The target was major sperm protein from Spirurina: MVLKRLGKITEERYDLKLEPVELRWSTNGGLQKVFLSNPTNVRRAIKVKCSDNHLYRVNPVYSFIEPGQVLSVDVARQNGGAKVDKMIFVTAKANKGDQNPRTLFTEGASKPMMVLPLIAT

The starting nanobody, numbered sequentially along its chain, was: QVQLQESGGGLVQPGGSLRLSCAASGDISRFALLGWYRQSPGKQRELVATIFSSGNTNHVYSVKGRFTISRENAKNAWYLQMNSLKPEDTGVYYCHAQSMTSGGSWGQGTQVTVSS

Folding the sequences together gives this model.
Amino acid sequence: MVLKRLGKITEERYDLKLEPVELRWSTNGGLQKVFLSNPTNVRRAIKVKCSDNHLYRVNPVYSFIEPGQVLSVDVARQNGGAKVDKMIFVTAKANKGDQNPRTLFTEGASKPMMVLPLIAT
Amino acid sequence: QVQLQESGGGLVQPGGSLRLSCAASGDISRFALLGWYRQSPGKQRELVATIFSSGNTNHVYSVKGRFTISRENAKNAWYLQMNSLKPEDTGVYYCHAQSMTSGGSWGQGTQVTVSS
Repeated sequence: MVLKRLGKITEERYDLKLEPVELRWSTNGGLQKVFLSNPTNVRRAIKVKCSDNHLYRVNPVYSFIEPGQVLSVDVARQNGGAKVDKMIFVTAKANKGDQNPRTLFTEGASKPMMVLPLIAT
Repeated sequence: QVQLQESGGGLVQPGGSLRLSCAASGDISRFALLGWYRQSPGKQRELVATIFSSGNTNHVYSVKGRFTISRENAKNAWYLQMNSLKPEDTGVYYCHAQSMTSGGSWGQGTQVTVSS
């Protein structure tokens, strides 16, 4: 069972860790990084979603995270009004031979998610 | 850019301990994460442990319970305490620092050899 919490990974040992637990912005926008660590021995993949795709761009949108890897995700915010948004990291278990992380995020199956608040003031 | 220098490597018997230090030429409090990586012969460089600016730590499964990362911002340094060393811990250990807004910096490496 995977429990979703604001900016936190569940207690299961095969989950990823997200740092920082939120991103704060000026209304002028900018570029920041968020880090996902895979402390497990299981390969993972992520898909990144956002509540406002006009204000926020992310790179990468899909990626693998190898065992022991720390992945850097770039987040860019455009100039825009003050508001609260969220970025969602959908996660999946990956096999060693998987080549394209997109293929792991087909519709139908519920997948664990991590939430990153995006707070512009 | 900040320069990083590792120290504390060496030859040790299995079951022994070493403490690695990374000295930085500048203020480390500005980095989002500080880390230790290692490269064993014939393998790619791999993460061993990280400590985030939040104070949270991450250790890979193969070293959990044996290795502990820590930091001293006042000394611009961070450390890897390595206990219960095994031959498979042998490799070149690198320190690494990464900011939220720019790239990272690497040390030059220190050799750790665990053998009878």

All structures and binding outcomes here are predictions from modeled complexes, not measurements.

## Trial 1: L33K

The L33K variant was predicted to bind far more strongly than the starting design, the first reference. In CDR1, both leucine and lysine packed against target F35, and binder N58 gained a contact with target V70. Lysine may suit a partly exposed site, pairing a hydrocarbon stem with a charged tip, but the contacts hardly explained so large a gain. L33K was carried forward.

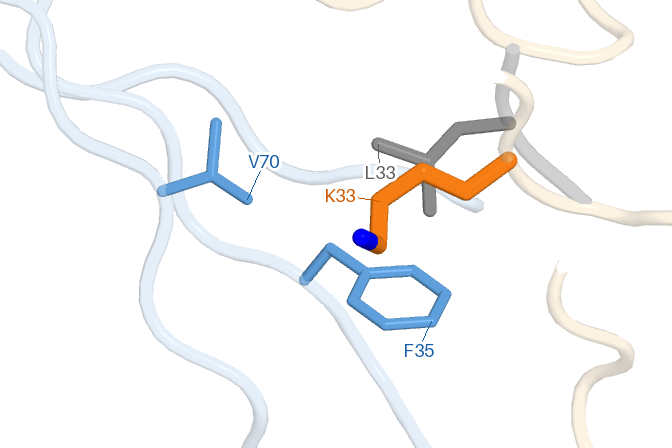
L33K near target F35 and V70, with the old side chain gray, the new one orange and target residues blue. Only one of the repeated predictions is pictured each time, with dashes for its possible hydrogen bonds; some don't hold up in repeat predictions, and the text doesn't count them.

## Trial 2: K33L+S54K+N58T

Modeling suggested that K33L+S54K+N58T greatly loosened binding versus the reference. Besides restoring leucine at 33, it replaced two CDR2 hydrogen-bonding residues: S54 had bonded to target E19, and N58 to the backbone of target G68. The variant could not be placed reliably, and the three effects could not be separated.

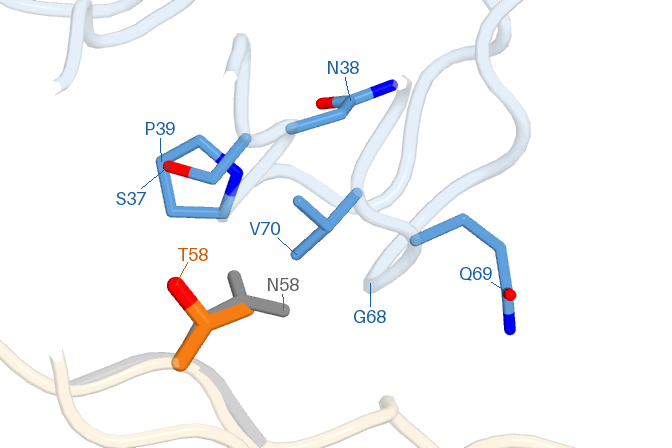
N58T laid onto the reference pose, near target S37, G68 and V70.

## Trial 3: A32S+N58Q+T101I

Relative to the reference, A32S+N58Q+T101I seemed in the model to strongly disfavor complex formation. Binder A32 had only grazed target F35, and T101 in CDR3 had brushed target L31 and Q32. A longer side chain at 58 might have missed the bond to target G68, but without a dependable pose this remained a guess.

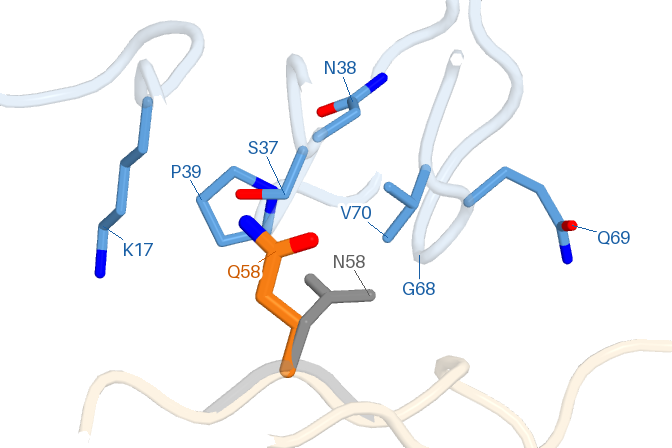
N58Q superimposed on the reference pose, beside target S37, G68 and V70.

## Trial 4: A32S+F52R

The A32S+F52R variant was expected to bind far more weakly than the reference. F52 in CDR2 had rested against target E19, F35 and V70. Arginine could in principle pair with the glutamate, but may replace a ring poorly against the two hydrophobic residues. No trustworthy complex emerged, and A32S may also have contributed.

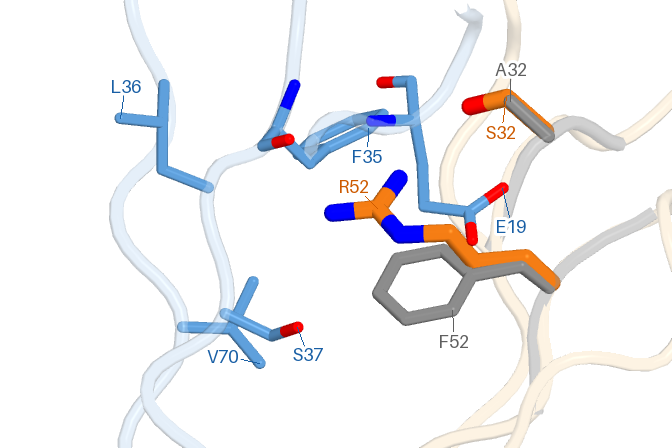
F52R and A32S laid onto the reference pose, with target E19, F35 and V70.

## Trial 5: N56Y+M100Q+G104S

The modeled complex suggested that N56Y+M100Q+G104S tightened binding versus the reference. Position 56 in CDR2 traded a hydrogen bond to target E19 for packing against target K17 and E19, whose carbon stems can support a ring.

In CDR3, Q100 kept methionine's contact with target P20 and its backbone-to-backbone hydrogen bond with target K33, while its amide now bonded to target Q32 in place of simple packing. Binder T101 also settled against that glutamine, and S104 made no lasting contact. No edit could be credited alone, and all three were carried forward.

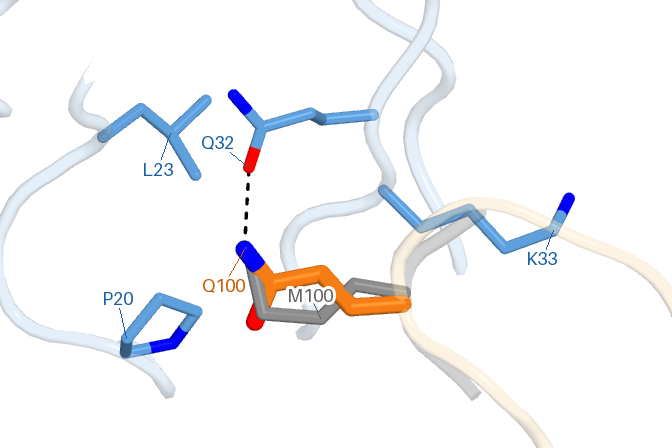
M100Q among target P20, L23, Q32 and K33.

## Trial 6: A32L+F52L+Q100V

Relative to the new reference, A32L+F52L+Q100V was predicted to strongly disfavor complex formation. It added bulk beside target F35, removed the ring at binder position 52 and took away the amide that had bonded to target Q32. Any of these might have mattered, since the variant's placement was too uncertain to interpret.

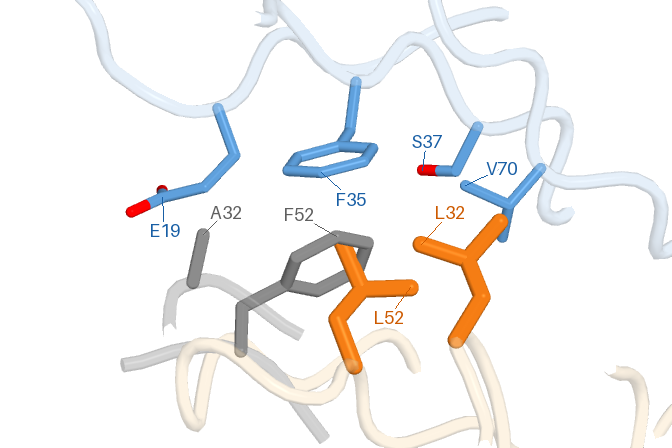
F52L and A32L near target E19, F35 and V70.

## Trial 7: T101L

The T101L variant was expected to bind more weakly than the reference. Leucine lay against target Q32 as threonine had, while binder Y56 lost its packing against target E19. A small polar residue may suit the neighboring glutamine better, though the contacts did not establish a cause.

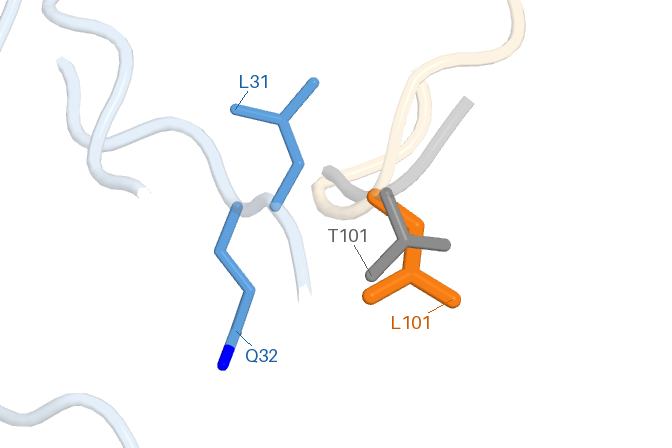
T101L beside target L31 and Q32.

## Trial 8: Q98N

The modeled complex suggested that Q98N greatly loosened binding versus the reference. This CDR3 glutamine had spanned target K33 and F35, whereas asparagine, one methylene shorter, reached only F35. Since the amide was retained, reach probably mattered. A new hydrogen bond from binder Y61 to the backbone of target T40 did not compensate.

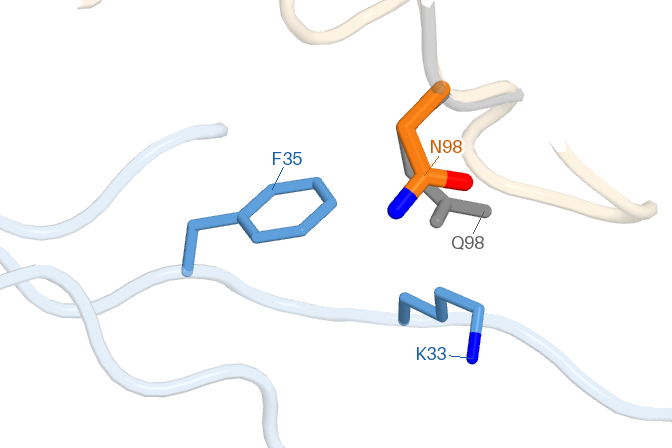
Q98N with target K33 and F35.

## Trial 9: K33L

Relative to the reference, K33L seemed in the model to strongly disfavor complex formation. Leucine still met target F35. Binder A32 gained packing there, and binder Y56 and N58 gained hydrogen bonds to target S37 while losing their packing against target E19 and V70, respectively. Despite the added bonds, this reversal supported the preference for lysine seen in trial 1.

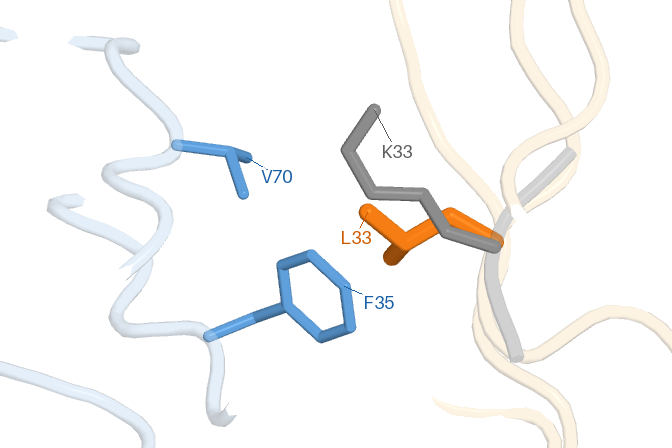
K33L near target F35 and V70.

## Trial 10: F52L+S54L+T101V

The F52L+S54L+T101V variant was predicted to bind far more weakly than the reference. It lost the ring against target F35 and V70, the hydroxyl bonded to target E19 and the hydroxyl beside target Q32. Purely aliphatic replacements may suit this partly polar surface poorly, but there was no reliable pose to check.

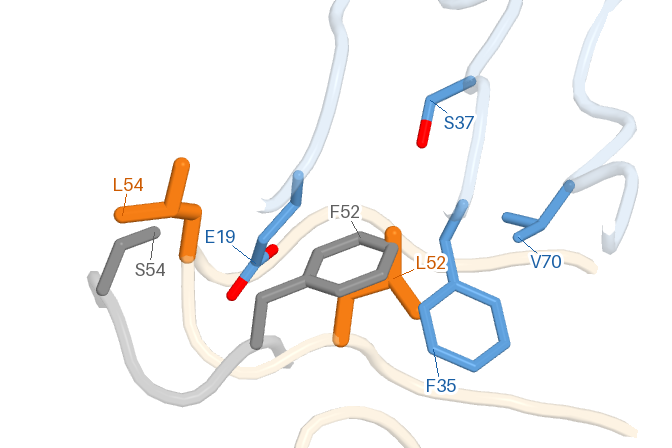
F52L and S54L with target E19, F35, S37 and V70.

## Trial 11: K33L+Y56N

The modeled complex suggested that K33L+Y56N greatly loosened binding versus the reference. Binder L33 stayed against target F35, while N56 recovered its hydrogen bond to target E19 at the expense of tyrosine's packing against target K17 and E19. K33L alone had already been very costly, so the share due to Y56N was unclear.

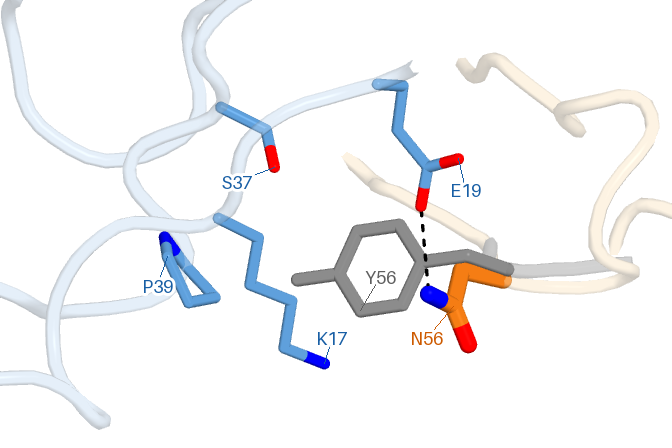
Y56N beside target K17 and E19.

## Trial 12: Y56I+N58D+Q100H

Relative to the reference, Y56I+N58D+Q100H was computed to strongly disfavor complex formation. Aspartate lacks the amide donor with which binder N58 probably bonded to the backbone of target G68. The other edits replaced the ring against target K17 and the amide bonded to target Q32. With no credible arrangement for the variant, the cause stayed unresolved.

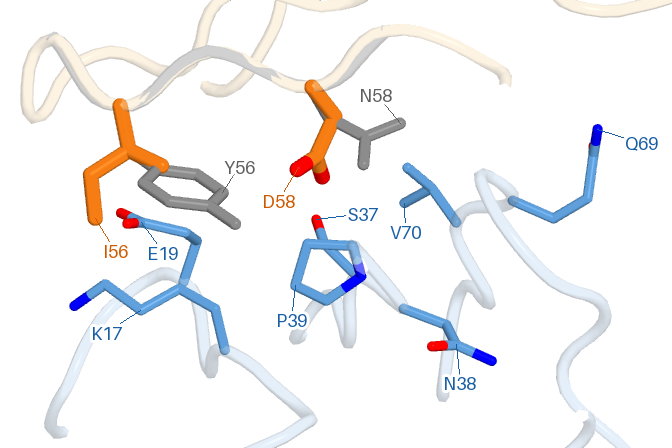
N58D and Y56I laid onto the reference pose, near target K17, E19, S37 and V70.

## Trial 13: Y56F

The Y56F variant was expected to bind about as well as the reference. Phenylalanine kept the contact with target K17 but not E19, and framework L47 of the binder lost contact with target Q69. The tyrosine hydroxyl thus seemed dispensable, as did packing from this position against target E19. The reference kept Y56.

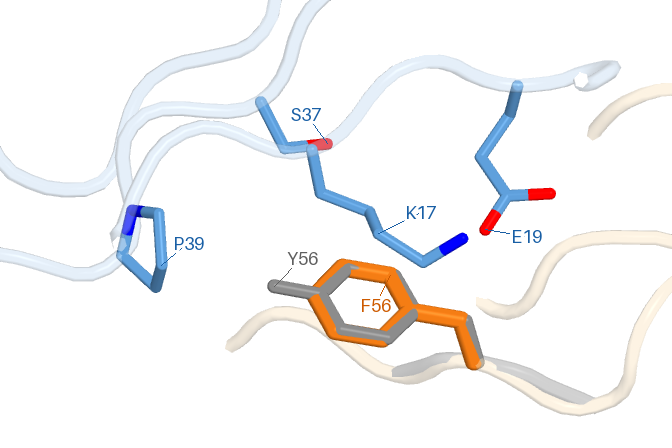
Y56F near target K17, E19, S37 and P39.

## Trial 14: S53R+N58L

The modeled complex suggested that S53R+N58L tightened binding versus the reference. Binder N58 had touched target S37 and V70 and bonded to the backbone of target G68. Leucine instead packed against target P39 and Q69, and binder L47 lost contact with target V70.

The proline ring plausibly offered leucine a good nonpolar partner. Neither residue at binder position 53 touched the target steadily, but an indirect contribution from arginine could not be excluded. Both CDR2 edits were carried forward.

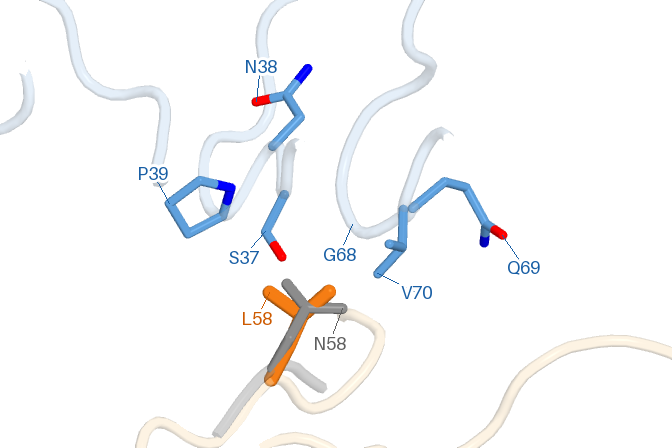
N58L among target S37, P39, G68, Q69 and V70.

## Trial 15: F52V+S54L+Y56K

Relative to the new reference, F52V+S54L+Y56K seemed in the model to strongly disfavor complex formation. The replaced CDR2 residues had all met target E19, the rings by packing and the serine by a hydrogen bond. Lysine might be attracted to that glutamate yet repelled by target K17, although no dependable pose showed where it went.

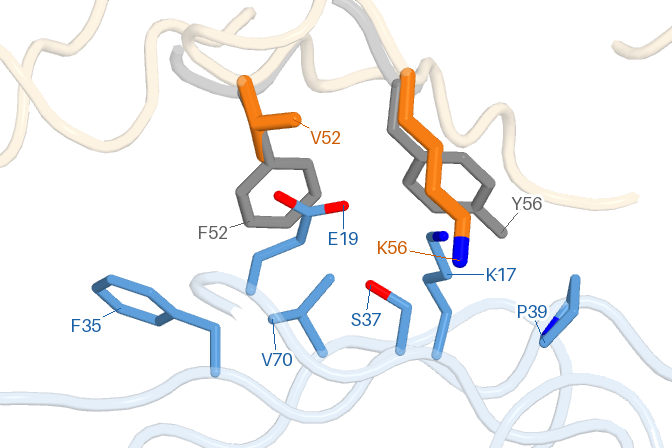
Y56K and F52V superimposed on the reference pose, with target K17, E19, F35 and V70.

## Trial 16: F52D+L58N

The F52D+L58N variant was predicted to bind far more weakly than the reference. Aspartate replaced a well-packed ring with a negative charge, presumably unwelcome beside target E19, while L58N removed the leucine that had lain against target P39 and Q69. The new contacts could not be modeled reliably, and neither edit was kept.

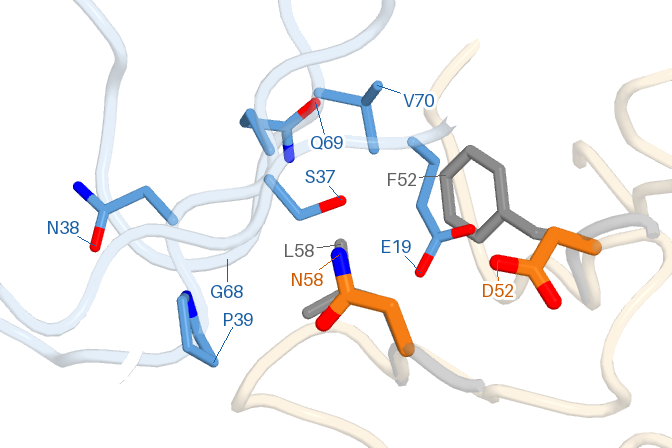
L58N and F52D laid onto the reference pose, near target E19, P39, Q69 and V70.

## The resulting design

The best design carried L33K+S53R+N56Y+N58L+M100Q+G104S. Its interface was modeled with confidence, and it was predicted to bind far more strongly than the start.

Its sequence was: QVQLQESGGGLVQPGGSLRLSCAASGDISRFAKLGWYRQSPGKQRELVATIFRSGYTLHVYSVKGRFTISRENAKNAWYLQMNSLKPEDTGVYYCHAQSQTSGSSWGQGTQVTVSS

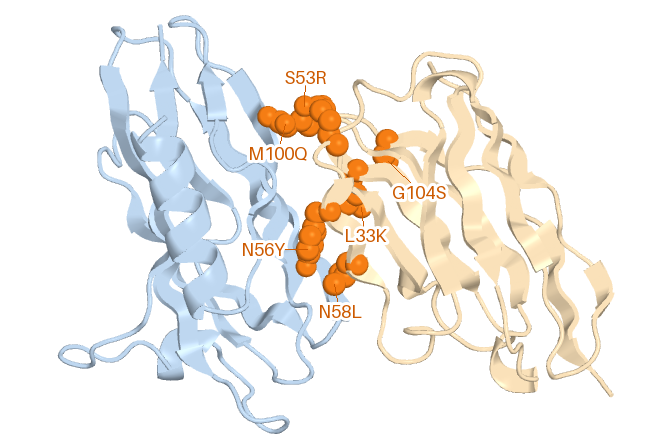
The whole final complex, with the target pale blue, the binder pale orange and side chains that differ from the start as orange spheres.

The predictions favored a binder that surrounded the strand residue F35 of the target with lysine at 33, phenylalanine at 52 and glutamine at 98. Single edits supported the lysine and glutamine. Every variant lacking F52 fared far worse, though each carried other edits too.

Elsewhere in CDR2, they favored serine at 54 bonding to target E19, either tyrosine or phenylalanine at 56 against target K17, and leucine at 58, introduced together with R53, against target P39 and Q69. In CDR3, they favored polar residues beside target Q32: threonine at 101 and, on evidence from combined edits, glutamine at 100, whose backbone also paired with target K33.

The modeled outcomes argued against leucine at binder positions 33 or 101, against shortening the amide side chain at 98 and, less directly, against aliphatic or charged replacements for F52.